Learning a Phosphatase Surface, One Mutant at a Time

The target was an NLI interacting factor-like phosphatase from the Terrabacteria group, possibly a single domain of it.

Target sequence: MKAGEILAFIDLSDSAGTRKIMIFTEGTILKPKSWFLQYHFRSYLPIGDAVKKILNWQQQGMDIVYCTSRRGQQARVIADLLFIYRFPGSRLYFREHTQKYHHLVENIHPEILIEDDCKSIGGNWQMCITNVDPLLKKEIHSIVVEEFKGIDQLPASVEELAAF

Starting binder, a minibinder of 87 residues: DDDDEDDEELEEELEEFFASLNELAVDIVADLVEDGEDEEEAGEEIFEIVKSAENILKRQGLLNKKSEERLKQVYRQALALFRRRRQ

A model of the two together, with the target as the first chain:
Amino acid sequence: MKAGEILAFIDLSDSAGTRKIMIFTEGTILKPKSWFLQYHFRSYLPIGDAVKKILNWQQQGMDIVYCTSRRGQQARVIADLLFIYRFPGSRLYFREHTQKYHHLVENIHPEILIEDDCKSIGGNWQMCITNVDPLLKKEIHSIVVEEFKGIDQLPASVEELAAF
Amino acid sequence: DDDDEDDEELEEELEEFFASLNELAVDIVADLVEDGEDEEEAGEEIFEIVKSAENILKRQGLLNKKSEERLKQVYRQALALFRRRRQ
């Protein structure tokens, strides 16, 4: 797939034209309450103080965008959670039919990409950054956190985050 | 050797797990039909969900013949639902 392909997203708020942080949702900033609620996405919770952390980044001028592993109508469930818990951000992206995560990144060009290590489903090979075009990868600051451990340990300062 | 209370709690958790898995499967089938997927593509997507559920049960030490059969039932029921909505 080529850059410029139309991307699927759900609007969260009006924001555009700024430096972007792209943040994956399930496993990175949202977790199930218990193992048996893994597929009860409506009951997922923010991990730690993720909302406050991300608000700090937005207040420093960053455009926050999200990516979910859910597709089609199930992506709405995640958008509803982001709204209910007051996550700042402009858009929630998701893959359509044949798209891969690297296609989204190659079209969005985030300055900073935050995702989890996907230990539960294959680790390194399931992460978005792994398949990004090598030239673009040099322009993206990739941050990988441990699945379900959240982002509280990340710097609140955008300057420090960009050098993390 | 009466551990029915521990088994009862675990059974309730398993029922919740499978109830939410089945609800997800129904939702995914609806999306697959709306998107015009063929049966082979739909089967692959349904299989991926069931495989993910299998991995969760395995990590909890709950993968056994009974839960494996329940997973097979989720797959079969989801695929049967897809076929019905596509006709």

Every structure and every verdict on binding here was computed from a modelled interface; nothing was measured.

1. The Ser20Met/Leu57Trp substitution was predicted to reduce affinity for the target, and by a large margin. Ser20 sat on the binder's first helix, against target Tyr39 and His40, and Met20 still touched both. Leu57, on the second helix, had only grazed target Trp35, and Trp57 found no lasting partner at all. Meanwhile the hydrogen bonds from Ser52 and from the backbone of Ala53 to target Tyr39 disappeared. The bulk of the new tryptophan may have disturbed the fit of the second helix, but the pair was not separated. The starting design remained the running best.

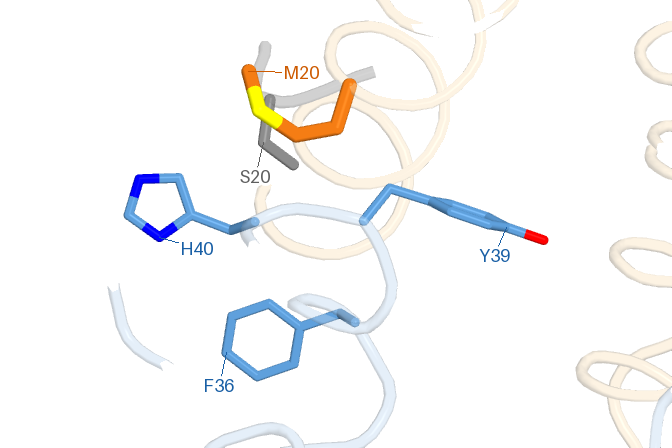
Close-up of Ser20Met with target Phe36, Tyr39 and His40; the old side chain is gray, the new one orange and the target's residues blue. In every panel, a dashed line is a polar contact in that particular model; the text goes by what most predictions agree on, which may be fewer bonds.

2. Against the target, the Asp27Glu/Ser52Asn/Ala53Leu variant was predicted to perform far worse than the running best. Before the change, Asp27 on the first helix lay at the fringe, near target Gln74. On the second helix, Ser52 hydrogen-bonded to target Tyr39, and Ala53 packed against that same tyrosine while its backbone bonded to it. For the mutant, the model gave no dependable placement, so no new contacts can be read. Leucine is much larger than alanine, and crowding against Tyr39 is a fair suspicion, though only that with three mutations made at once. The starting design was kept again.

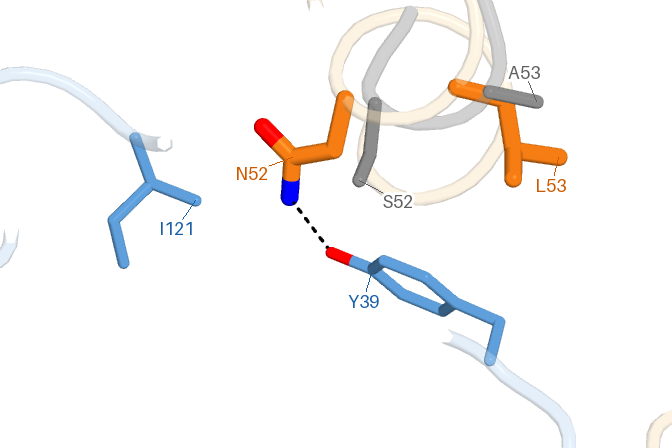
Close-up of Ser52Asn and Ala53Leu with target Tyr39 and Ile121.

3. If Glu13Met/Glu16Val/Ile49Glu was made, the binder was predicted to bind the target better, a plain gain. On the first helix, Glu13 had packed on target Phe36, and Met13 covered both Phe36 and Trp35. Val16 kept Phe36 but let go of target Leu37. On the second helix, Ile49 had hardly met Tyr39, whereas Glu49 formed a salt bridge with target Arg70, and the unchanged Glu45 formed one with target Arg71. Greasy side chains facing aromatic rings and an acid facing an arginine are both sensible chemistry, but the three shares cannot be divided. All three mutations were carried forward in the new running best.

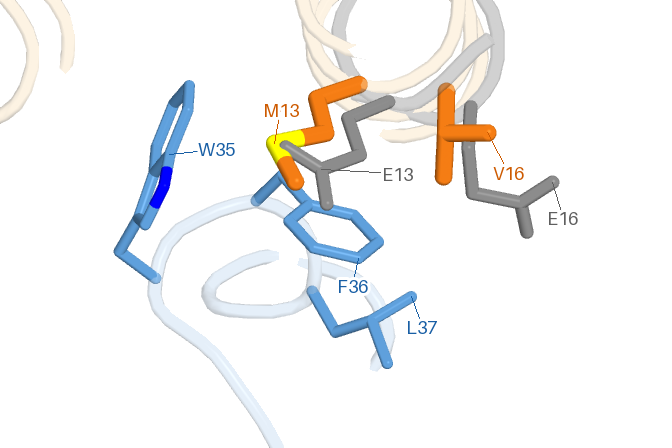
Close-up of Glu13Met and Glu16Val with target Trp35, Phe36 and Leu37.

4. Phe17Asn/Leu62Ile on the target: a probable impairment, and a large one in the prediction. Phe17, in the middle of the first helix, had packed against target Trp35, Phe36 and Tyr39, three aromatic residues together. Leu62, in the loop after the second helix, had rested on Trp35. The model could not settle the mutant on the target, so its contacts are unknown. Swapping a large aromatic ring for a small polar side chain probably cost more than the mild leucine-to-isoleucine change, although they were tried together. The running best stood.

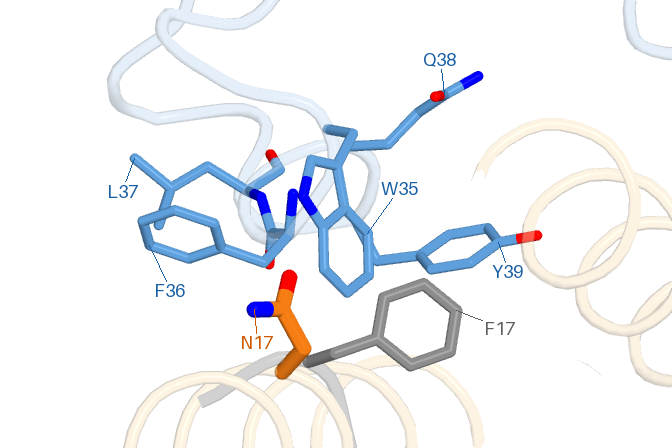
Close-up of Phe17Asn, laid onto the earlier design's pose, with target Trp35, Phe36, Leu37, Gln38 and Tyr39.

5. The predicted outcome of Met13Pro/Ser52Asp for engagement of the target was no change. Pro13 held on to target Phe36 but lost Trp35, which Leu57 of the binder now touched instead. Asp52 gave up the hydrogen bond to target Tyr39 and leaned on target Ile121. The gain at Trp35 may have offset the loss there. It also appeared that the Ser52 hydrogen bond could be spared, at least in this combination. Neither mutation was kept.

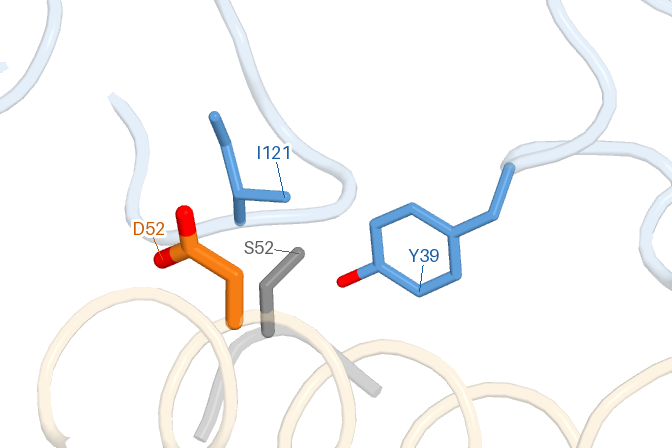
Close-up of Ser52Asp with target Tyr39 and Ile121.

6. The Met13Ala/Val16Asp/Asp27Glu substitution was predicted to be neutral with respect to affinity for the target. Ala13 kept target Phe36 and lost Trp35; Asp16 still touched Phe36. Glu27 gave up the hydrogen bond that Asp27 had made to target Gln74. On the second helix there were new contacts: the backbone of Glu49 bonded to target Tyr39, and the side chain of Asn55 bonded to the backbone of target Ile121 and packed on it. These gains may have balanced the thinner contact along the first helix. The running best did not move.

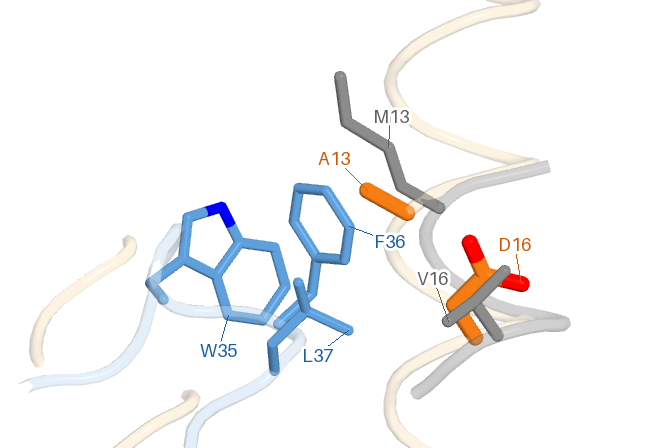
Close-up of Met13Ala and Val16Asp with target Trp35, Phe36 and Leu37.

7. Against the target, the Asp27Ala/Asp31Ala/Ser52Pro variant was predicted to perform on par with the running best. Ala27 could no longer hydrogen-bond to target Gln74 and simply packed on it. Asp31, farther along the first helix, had made only marginal contact with the target's Arg71 to Gln73 stretch, and Ala31 made none. Pro52 exchanged the bond to target Tyr39 for contact with Ile121, much as Asp52 had. Asp35 of the binder gained a hydrogen bond to the backbone of target His97, which may have made up some of the difference. The three mutations were set aside.

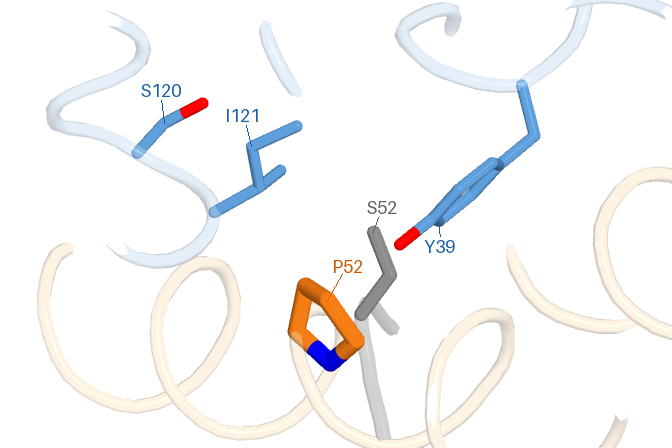
Close-up of Ser52Pro with target Tyr39, Ser120 and Ile121.

8. If Glu37Ala/Glu48Asp/Gln60Lys was made, the binder was predicted to bind the target equally well. In the loop between the helices, Ala37 packed on target His97 just as Glu37 had. Residue 48 had no steady contact before or after. Lys60, near the end of the second helix, stayed on target Trp35, perhaps because the long aliphatic part of lysine can lie against an aromatic ring. The Ser52 hydrogen bond to target Tyr39 vanished once more without a visible penalty. The running best was unchanged.

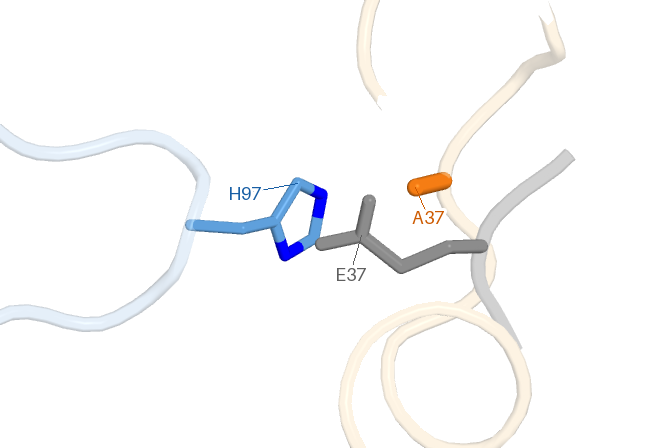
Close-up of Glu37Ala with target His97.

9. Phe17Ile/Asp35Val on the target: a probable impairment, plain but less severe than the Phe17Asn/Leu62Ile result. Ile17 still reached target Trp35, Phe36 and Tyr39, the same three residues as Phe17. Val35, near the end of the first helix, removed a negative charge that had sat close to target Glu96, which on its own might have been expected to help. The list of contacts therefore does not explain the loss. One inference is that isoleucine, smaller and without a ring, filled this aromatic pocket less well, but Val35 may have contributed. Both mutations were dropped.

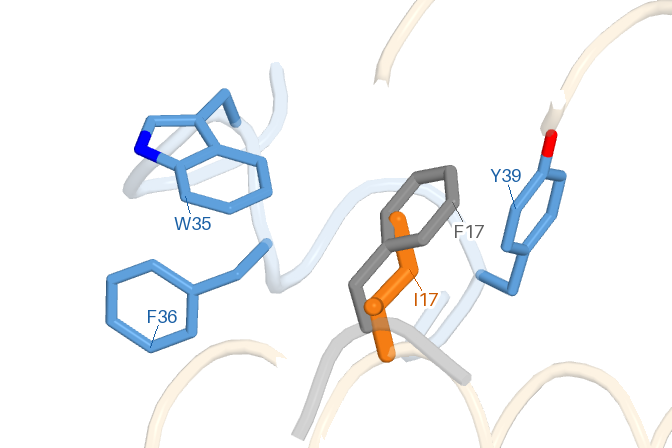
Close-up of Phe17Ile with target Trp35, Phe36 and Tyr39.

10. The predicted outcome of Arg59Asn/Gln60Gly for engagement of the target was no change. Both positions lie near the end of the second helix. Arg59 had packed on target Ser120, while the side chain of Asn59 hydrogen-bonded to the backbone of target Lys119 and Ser120. Gly60, with no side chain, lost target Trp35 altogether. Asn55 also picked up target Ile121, as the Ser52 bond to Tyr39 went missing. New polar contacts may have paid for the lost packing. The running best carried on as before.

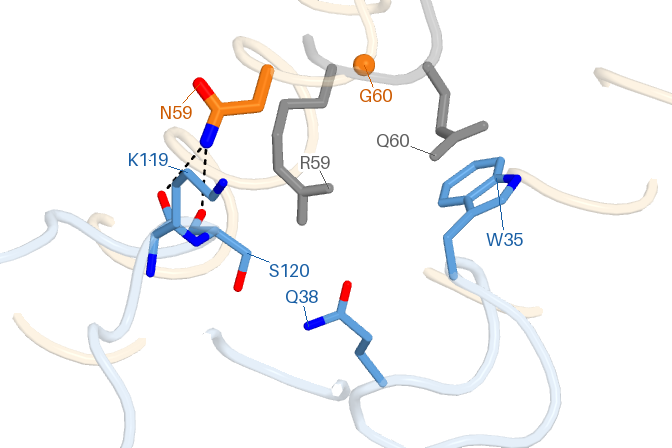
Close-up of Arg59Asn and Gln60Gly with target Trp35, Gln38, Lys119 and Ser120.

11. The Ser20Asn/Glu37Leu substitution was predicted to enhance affinity for the target, again by a plain margin. Ser20 had been packing on target Tyr39 alone; the longer Asn20 covered Tyr39 and His40. Leu37 stayed on target His97, now with a greasy side chain in place of a charged one. Asp31 of the binder also gained a hydrogen bond to target Gln73. Wider contact from residue 20 is a plausible reason, but the two mutations arrived together. Both were carried forward, joining Met13, Val16 and Glu49 in the new running best.

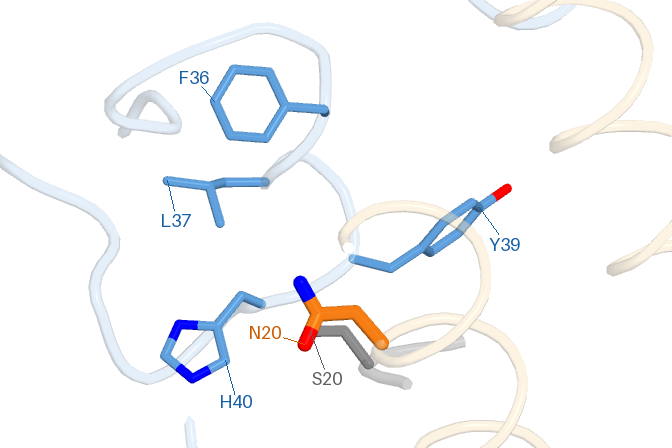
Close-up of Ser20Asn with target Phe36, Leu37, Tyr39 and His40.

12. Against the target, the Asp35Glu/Asp38Thr/Gln60Lys variant was predicted to perform on par with the running best. Asp35 had packed on and hydrogen-bonded to target His97. Glu35, one carbon longer, lost both and ended up near target Glu96, where like charges should repel. Residue 38, in the loop, touched nothing either way, and Lys60 again kept target Trp35. Ile56 gained contact with target Ser120, which may have softened the loss at His97. None of the three was adopted.

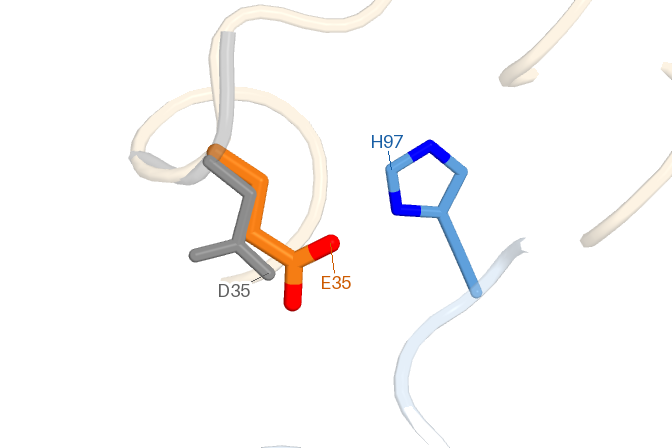
Close-up of Asp35Glu with target His97.

13. If Leu32Asp/Leu37Ala/Gln60Arg was made, the binder was predicted to bind the target equally well. Leu32, on the first helix, had only skimmed target His97; Asp32 packed on it and hydrogen-bonded to it. At the same time Asp35 lost those very contacts, so one acid seems to have stood in for another. Ala37 still packed on His97, and Arg60 still packed on target Trp35. The running best held.

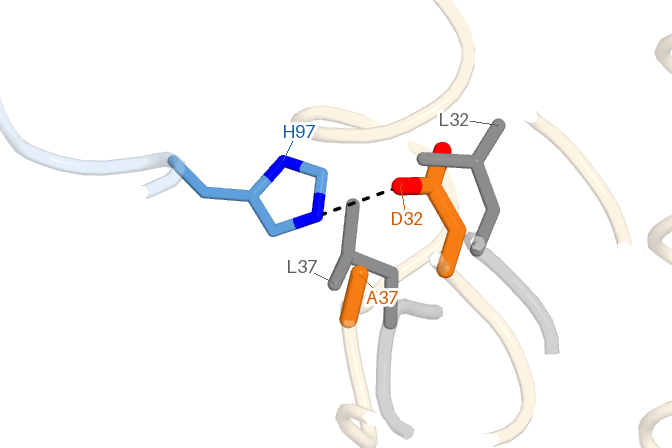
Close-up of Leu32Asp and Leu37Ala with target His97.

14. Leu37Ala/Arg59His on the target: a probable wash, by the prediction. Ala37 once more kept to target His97. Arg59 had packed on target Lys119 and Ser120 and formed a salt bridge with target Glu147; His59 retained only Ser120. Asp35 lost its hydrogen bond to His97, while Leu32 moved onto that histidine and Glu45 packed on target Arg71. Those small gains may have covered the lost salt bridge. Neither mutation was taken up.

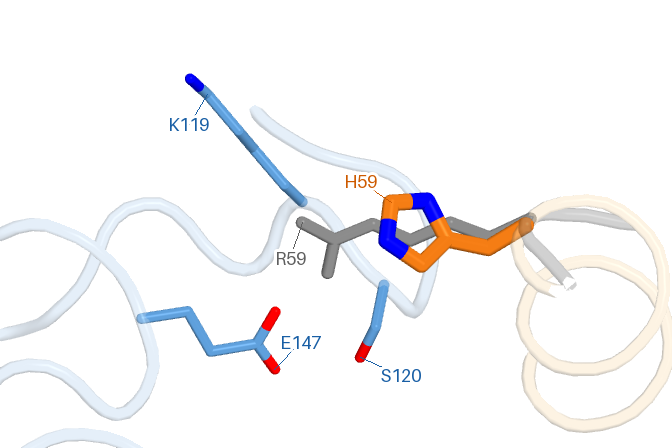
Close-up of Arg59His with target Lys119, Ser120 and Glu147.

15. The predicted outcome of Asn20Ile/Gln60Met/Leu62Val for engagement of the target was no change. Ile20 kept target Tyr39 and His40 and added Leu37, a natural greasy partner. Met60 and Val62 both stayed on target Trp35. Contact was preserved at all three positions, which fits the flat result. The running best kept Asn20, Gln60 and Leu62.

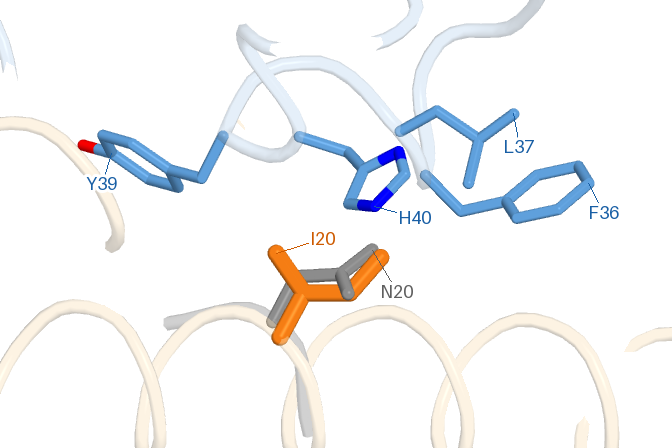
Close-up of Asn20Ile with target Phe36, Leu37, Tyr39 and His40.

16. The Asp27Asn/Ile56Val substitution was predicted to be neutral with respect to affinity for the target. Asn27 lost the hydrogen bond to target Gln74 and barely reached it. Val56, on the second helix and one carbon shorter than isoleucine, kept target Gln38 but not Tyr39. Leu14 of the binder found target Trp35, which may have compensated. The running best was left as it was.

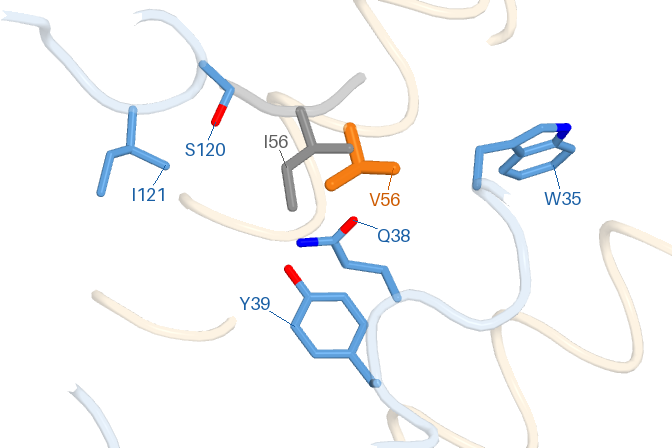
Close-up of Ile56Val with target Trp35, Gln38, Tyr39, Ser120 and Ile121.

The overall best was therefore the Ser20Asn/Glu37Leu mutant, built on Glu13Met/Glu16Val/Ile49Glu. It was predicted to bind better than the starting design.

Final sequence: DDDDEDDEELEEMLEVFFANLNELAVDIVADLVEDGLDEEEAGEEIFEEVKSAENILKRQGLLNKKSEERLKQVYRQALALFRRRRQ

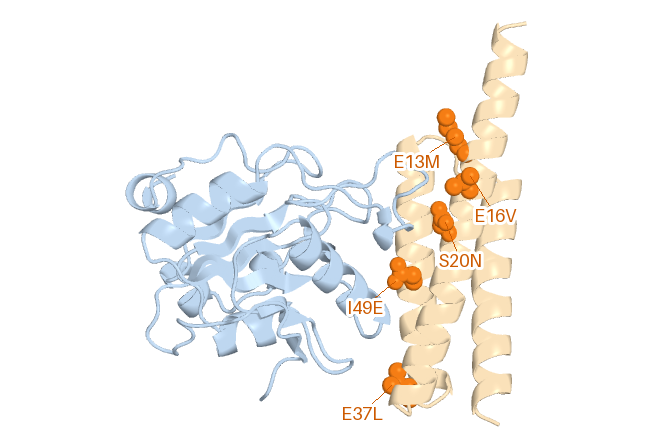
The whole final complex, with the target in pale blue, the binder in pale orange and the side chains that differ from the start as orange spheres.

So what does this target want from a binder? Above all, the predictions favor a large aromatic side chain at position 17, set among target Trp35, Phe36 and Tyr39. Both replacements there came with losses, the polar one larger, though each had a companion mutation. Small Ala53 beside target Tyr39 also looks worth keeping, since leucine came with a large loss, and so does Leu57, since tryptophan did too. Neither case was isolated.

Around that core, the predictions favor greasy contact at 13 and 16 and acids at 45 and 49 facing target Arg71 and Arg70. That rests on one combined gain, and later changes at 13 and 16 were neutral, so those two positions are not strict. Asn20 and Leu37 came with the second gain, yet Ile20 and Ala37 later held level in other combinations. What mattered there may be keeping contact with Tyr39 and His97, rather than one exact residue.

The edges are forgiving. Positions 27, 52, 59 and 60 accepted several replacements without a predicted cost, often as neighboring contacts shifted. An acid at 35 or 32 can serve target His97, but target Glu96 is close by, so extra negative charge there deserves care. What the predictions advise against is a polar residue at 17, and added bulk at 53 or 57.